Mutating a minibinder against a Burkholderia DUF1902 protein

The target is a DUF1902 domain-containing protein from the Burkholderia cepacia complex, possibly a single domain of it. The binding site spans strands, adjoining loops and a helical surface where methionines lie among acidic residues. All structures and outcomes described here are computed predictions, and none has been measured.

Target sequence: MSKVKVLALWDADAGVFSARSDDVRGFNVEAETMPELIREIEDMLPEMMRENGMEVGSGVDYEIDAQYHGVAHALEA

Starting minibinder, 91 residues: HNIVFGLRAAKNPQNFIDFQGENLAEALGLDEEKAREVFKKVFEEFEKGDEEAMRKLLKEFLKEQGVEKDFDIDVKVEERRGKLVSIIVLR

Here is the predicted structure of the unmutated complex.
Amino acid sequence: MSKVKVLALWDADAGVFSARSDDVRGFNVEAETMPELIREIEDMLPEMMRENGMEVGSGVDYEIDAQYHGVAHALEA
Amino acid sequence: HNIVFGLRAAKNPQNFIDFQGENLAEALGLDEEKAREVFKKVFEEFEKGDEEAMRKLLKEFLKEQGVEKDFDIDVKVEERRGKLVSIIVLR
């Protein structure tokens, strides 16, 4: 079984990573940190897969591709 | 088969509303703006934990949109790690 691909995007206005997957329709979670996001994914992904008619087996191999965009501001001298 | 929507307590509910509204509209060939409007109401009831209100909003919306299939709408709201979660299934 191929790994489930999870895309995580940093939403600077909300201060969270927002995660979804083209493999698992309707799956969407968010969290302020990557450890919290991993917990949210592991909490919901198997059940969402099952409801989508996907086989879960004893567990789900997944991977996260995360994108973060920010500005490192120069200090005034 | 099933059309599934995951909801979770969120700092930015609008991202969930937009995502799931687009998801519903794409799945059933419906107007995106109206689908987002119903999910805004569904999310408001989700924050209250009102499963029956969520189910009725979706059922009435589908009827209003002329959706022929009579979906069995399963809504469950749980609290996990101090946050509300819901998985909504149209069967």

The binder's first strand pairs with the backbone of target G26, its first helix lies across target R20 and R25 through E30, and its third strand covers target M44 and M48. Mutations always refer to the binder. Each candidate is made from, and compared with, the best design so far, and its mutations carry forward only if it comes out ahead.

Candidate 1. V4F+K11N comes out far behind in the prediction. On the first strand, V4 rests against target M48, E51 and N52, while the loop residue K11 makes a backbone hydrogen bond to target E30 and a salt bridge to target E32. The mutant cannot be placed reliably, so crowding by the ring and loss of the charge pair are only possible causes.

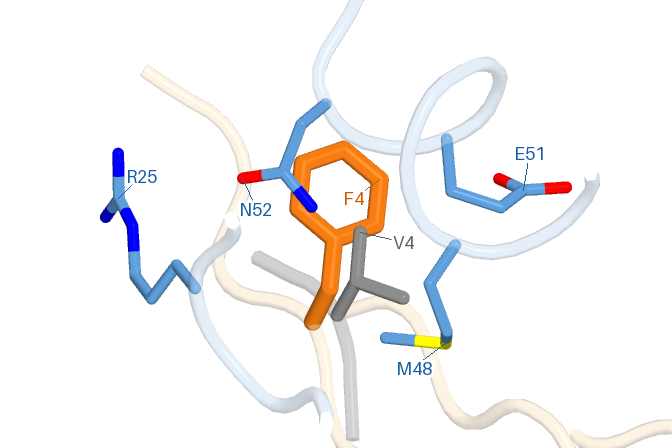
V4F near target R25, M48, E51 and N52, with the old side chain gray, the new one orange and target residues blue. Dashes in these pictures mark polar contacts in a single prediction; a bond that most other predictions lack is treated as absent in the text.

Candidate 2. V4L+F16L is predicted to be neutral. L4 keeps target E51 and N52 but loses target M48, and on the first helix L16 reaches only target N28, where F16 also covers target V29 and E30. New contacts, including binder N15 against target S18, may offset the losses.

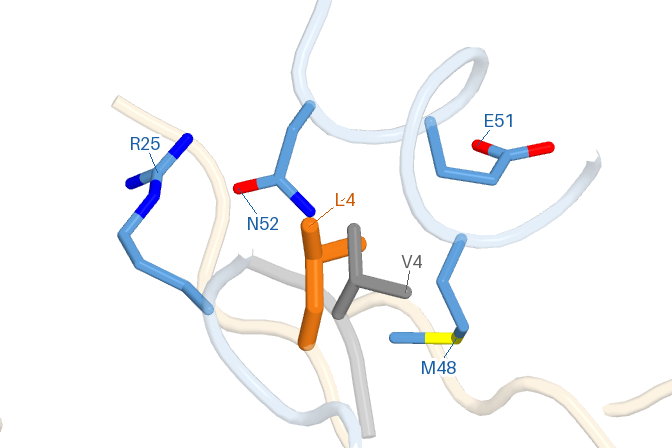
V4L with target R25, M48, E51 and N52.

Candidate 3. E26Y leaves predicted binding about the same. Glutamate and tyrosine both merely graze target R25 from the first helix, which suggests that little depends on this side chain.

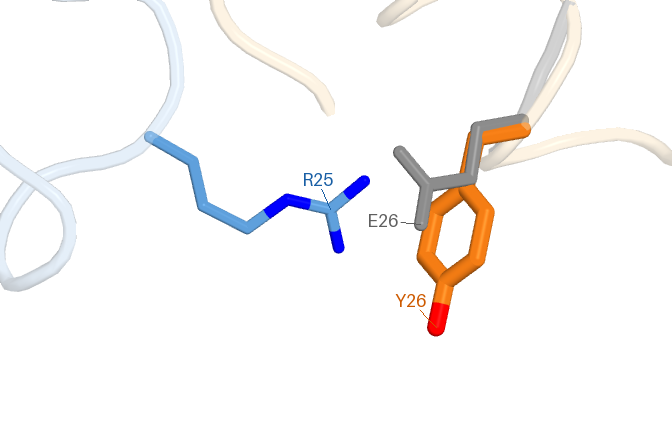
E26Y beside target R25.

Candidate 4. F5W+R81K is predicted to bind much more weakly. Either ring at position 5, on the first strand, only brushes target G26 and M48. The loop residue R81 forms a salt bridge with target D43, whereas the shorter lysine loses it and just skims target R39. That loss may contribute, though the pair does not separate the two effects.

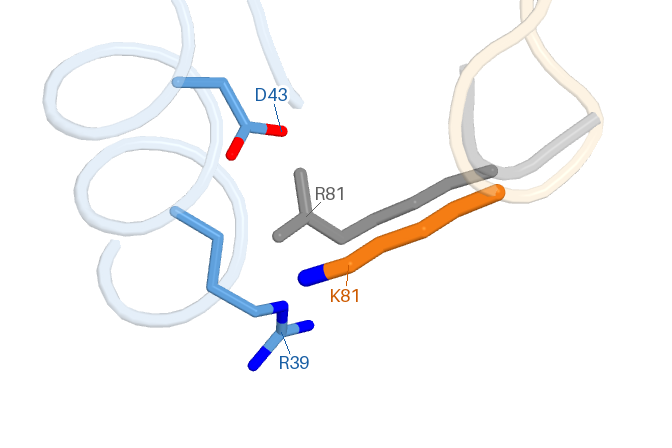
R81K with target R39 and D43.

Candidate 5. F5R is expected to hurt. Unlike the phenylalanine, the arginine lies against target V29 and M44 and engages target E40 through a salt bridge and a hydrogen bond to its backbone. These added contacts do not explain the result; perhaps the binder's own fold needs the phenylalanine.

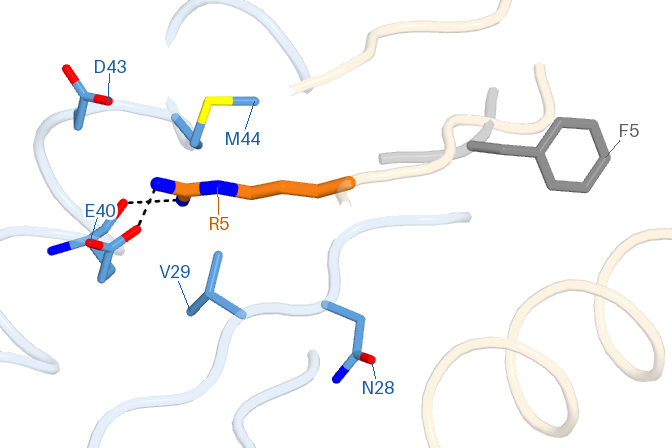
F5R with target N28, V29, E40, D43 and M44, the old binder superimposed on the new pose.

Candidate 6. F5R+K11Y is predicted to be strongly deleterious. This time R5 hardly reaches the target. Y11 leans on target V16, A31 and E32 in place of the lysine's hydrogen bond and salt bridge, and binder F16 slips off target V29 and E30. The drop exceeds that of F5R alone, suggesting that the tyrosine adds a cost in this setting.

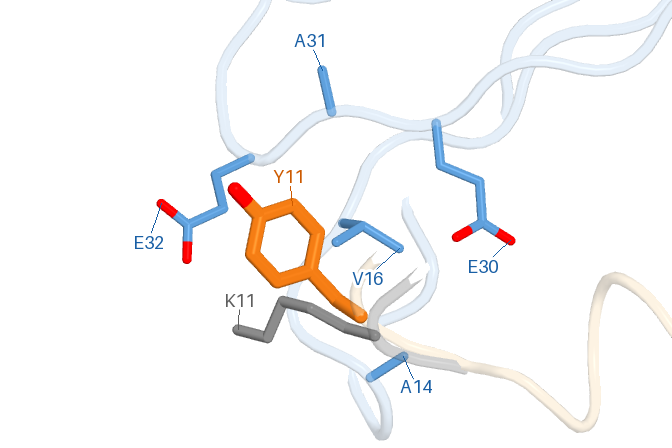
K11Y among target A14, V16, E30, A31 and E32.

Candidate 7. Q20T+S86L falls far behind in the prediction. Q20, on the first helix, hydrogen-bonds to the backbone of target G26, which threonine is probably too short to reach. On the third strand, S86 only grazes target M44, and the leucine makes no lasting contact. Binder A10 and F16 also lose contacts along target N28 to E30.

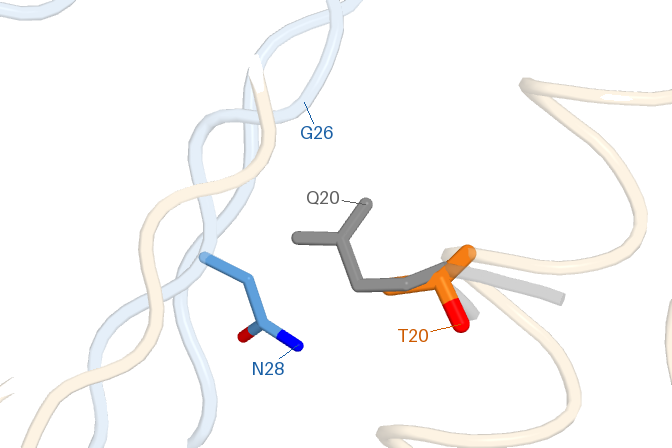
Q20T with target G26 and N28.

Candidate 8. Q20L+E26Y is predicted to impair binding severely. Leucine has no side-chain amide to bond with target G26, and Y26 stays at the fringe of target R25. Since E26Y alone is neutral, Q20L is the likely cause, and both replacements of Q20 point to the value of its hydrogen bond.

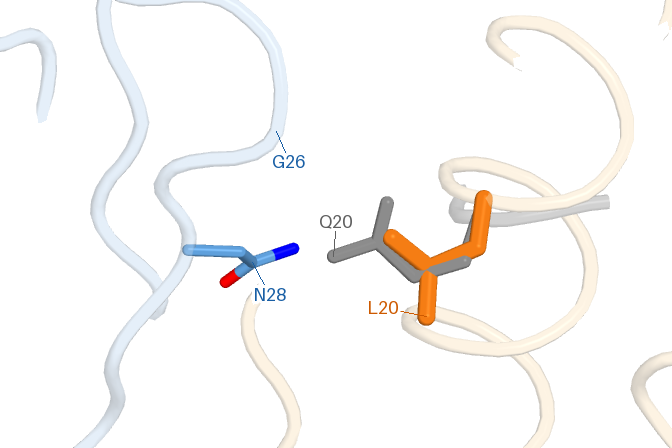
Q20L with target G26 and N28.

Candidate 9. E47K makes no appreciable difference to the prediction. This binder position lies on the second helix and has no persistent contact with the target with either charge, which probably explains the tolerance.

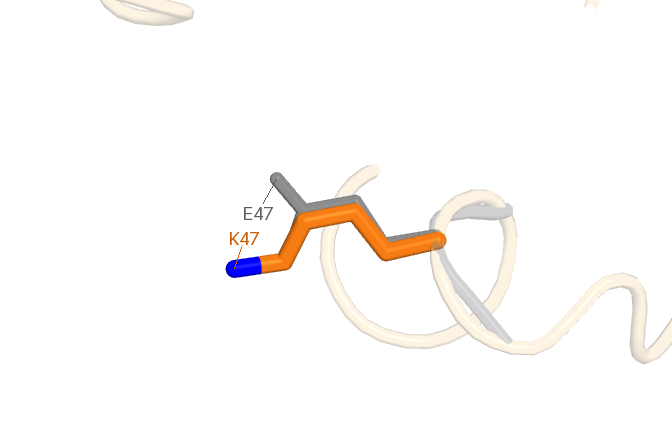
E47K, with no target residue near enough to draw.

Candidate 10. F5W is predicted to bind more weakly. The larger ring still only brushes target G26 and M48, while binder V85 loses its contact with target M44, so the bulk may disturb the sheet. The penalty is smaller than in candidate 4, implying that R81K adds harm there.

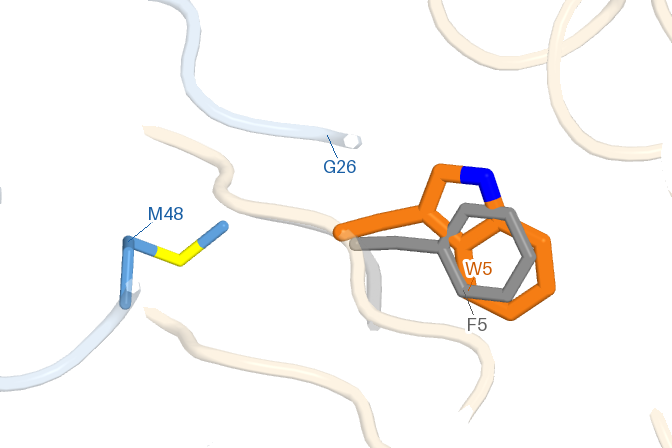
F5W near target G26 and M48.

Candidate 11. N23W comes out ahead in the prediction. On the first helix, the asparagine's hydrogen bond to target R25 gives way to an indole lying against that arginine. A broad aromatic face suits arginine's flat, charged group and aliphatic stem, and this apparently outweighs the lost contact between binder I87 and target M44. N23W is carried forward.

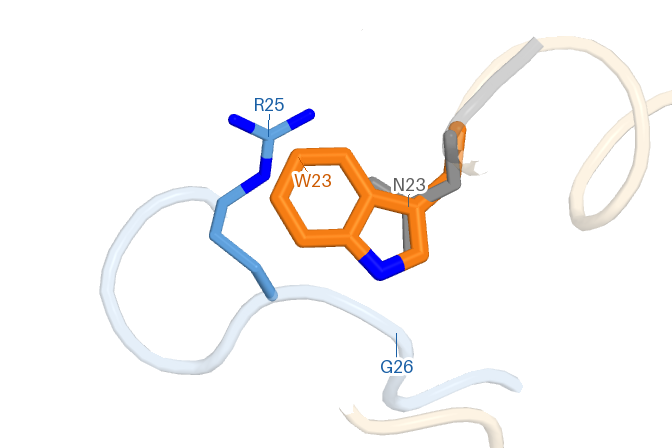
N23W beside target R25 and G26.

Candidate 12. L7K+F16M is expected to hurt badly. Position 7, on the first strand, stays marginal to target M44, but M16 largely gives up the ring's contact with target N28, and binder Q20 loses its hydrogen bond to target G26. Either mutation could be responsible, the lysine perhaps by putting charge where the fold prefers a hydrophobic residue.

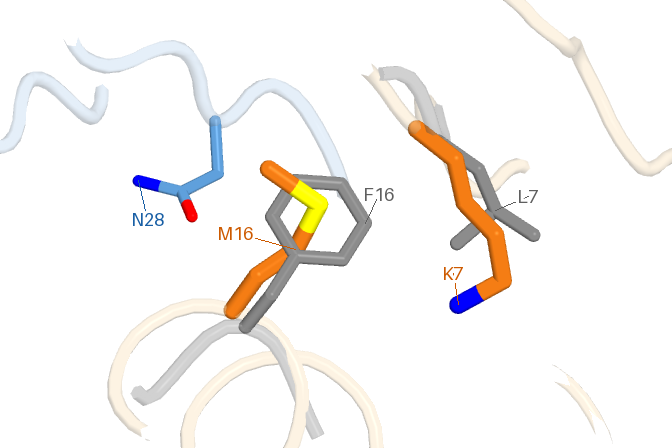
L7K+F16M with target N28.

Candidate 13. F16H+F19L comes out level with the best design so far in the prediction. H16 stays against target N28 and adds a hydrogen bond to it. One helical turn along, L19 retains target R20, G26 and N28 but loses target F27. The patch remains mostly covered, which may be why little changes.

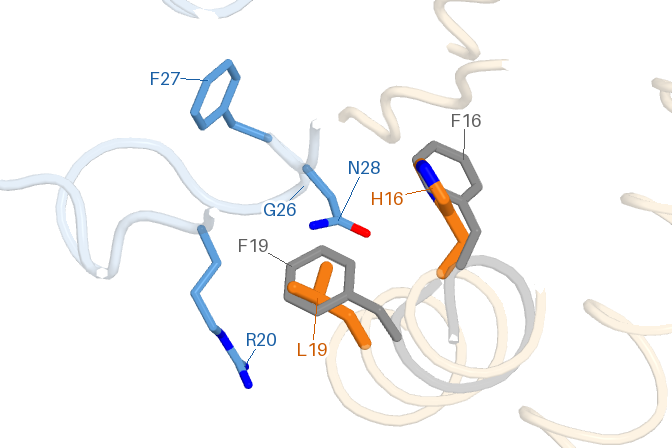
F16H+F19L with target R20, G26, F27 and N28.

Candidate 14. G6S+R80Q is predicted to improve binding. S6 keeps the backbone pairing with target G26, adds hydrogen bonds to the backbone of target G26 and N28, and nestles against target M44 and M48. On the second strand, Q80 gives up the arginine's hydrogen bond to target D43 and salt bridge to target E47, and binder K11 loses its polar links too. The small hydroxyl side chain looks like the source of the gain, but no candidate isolates it. Both mutations are kept.

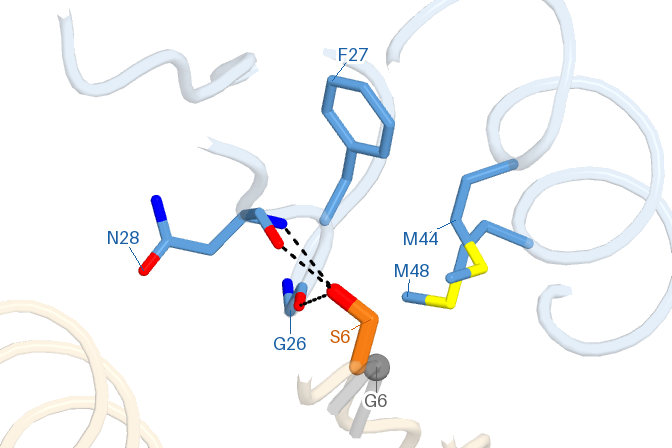
G6S among target G26, F27, N28, M44 and M48.

Candidate 15. N12V+R81Q is predicted to be highly deleterious. Beforehand, the loop residue N12 just skims target A14 and E30, while R81 lies along target R39, despite their like charges, and pairs with target D43. The mutant yields no trustworthy pose. Losing that salt bridge would fit candidate 4, though valine might also distort its own loop.

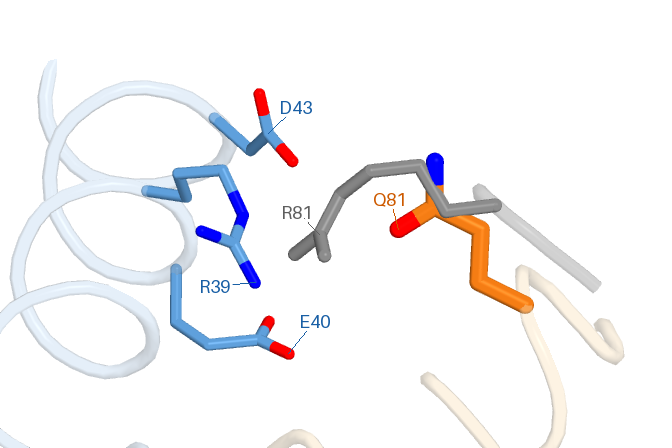
R81Q with target R39, E40 and D43.

Candidate 16. L7M+R8E is expected neither to help nor to hurt. M7 makes no stable contact. Next to it on the first strand, E8 replaces a salt bridge to target E40 with a like-charge approach, but meets target V29 and hydrogen-bonds to the backbone of target E30. Binder A10 and K11 also regain contact with target E30, so gains along this target strand may cancel the repulsion.

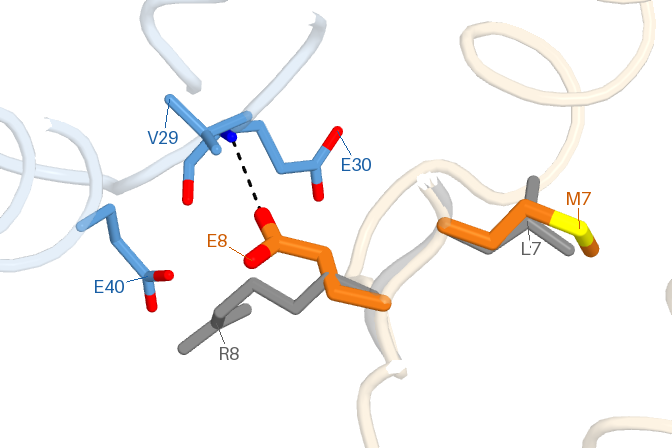
L7M+R8E with target V29, E30 and E40.

Candidate 17. W23Q+E51K is predicted to bind far more weakly. Glutamine scarcely reaches target R25 and G26, which the tryptophan covers, and binder S6 loses target M44. Binder position 51, on the third helix, has no steady contact before or after. Removing the indole is the likelier cause, in keeping with candidate 11, though the charge reversal is not tested alone.

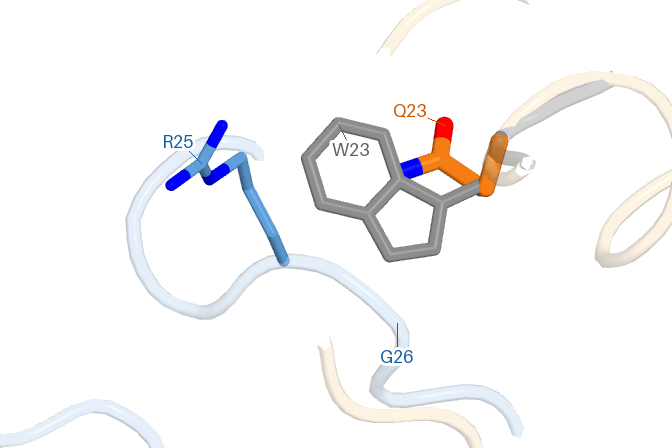
W23Q beside target R25 and G26.

Candidate 18. R8H+V85Y is predicted to bind more tightly. H8 gives up the salt bridge to target E40 but fits against target V29, E30 and E40 and hydrogen-bonds to the backbone of target E30. On the third strand, Y85 keeps the valine's contact with target M44 and extends to target E40, adding a hydrogen bond. Binder K11 and K83 gain salt bridges to target E32 and E40, respectively. Both rings combine surface contact with a polar group, and either may supply the benefit. Both are kept.

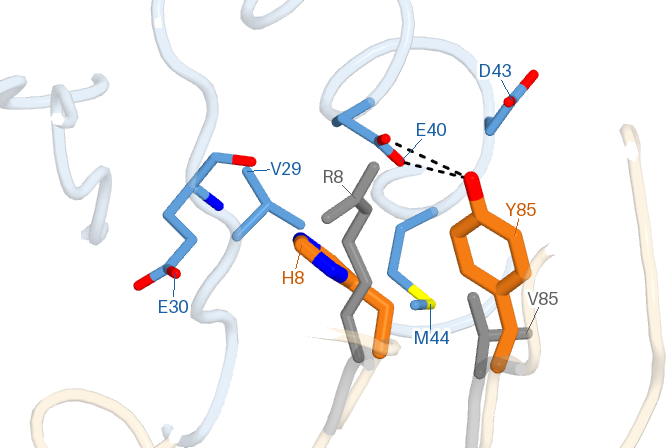
R8H+V85Y with target V29, E30, E40, D43 and M44.

The best design overall is candidate 18, which carries G6S+R8H+N23W+R80Q+V85Y. It comes out far ahead of the starting design in the prediction, with a confidently modelled interface.

Final sequence: HNIVFSLHAAKNPQNFIDFQGEWLAEALGLDEEKAREVFKKVFEEFEKGDEEAMRKLLKEFLKEQGVEKDFDIDVKVEEQRGKLYSIIVLR

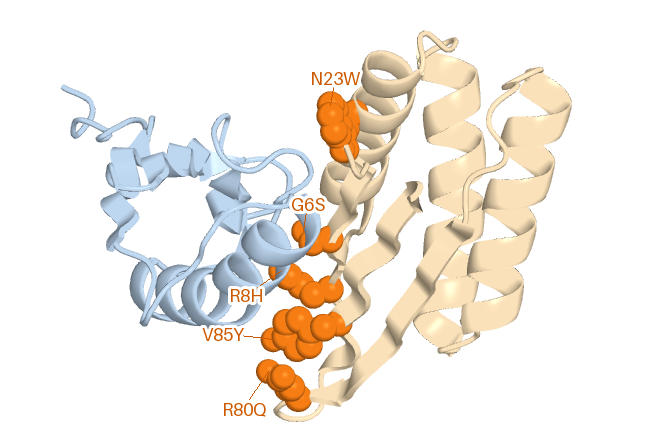
The final complex, with the target pale blue, the binder pale orange and side chains that differ from the start as orange spheres.

The predictions favor a binder that hydrogen-bonds to the target's backbone from G26 to E30, using a small serine at position 6, a polar ring at 8 and a glutamine amide at 20. Along the first helix, they favor tryptophan at 23 against target R25, with positions 16 and 19 covering target N28. Phenylalanine serves at both, although some leucine and histidine replacements are tolerated. Against the target's helical surface, binder V4, Y85, I87 and V89 supply hydrophobic cover. Around these, binder K11, R81, K83 and R91 pair with target E32, E40, D43 and E51.

The predictions argue against replacing Q20, W23 or R81, and against arginine or tryptophan in place of F5, even though F5 hardly meets the target. Phenylalanine at 4, lysine at 7, methionine at 16 and replacements of K11 also warrant caution, though each appears only in a pair. Not every salt bridge needs preserving: those of R8 and R80 disappear in designs that come out ahead, in both cases alongside new hydrogen bonds to the target's backbone.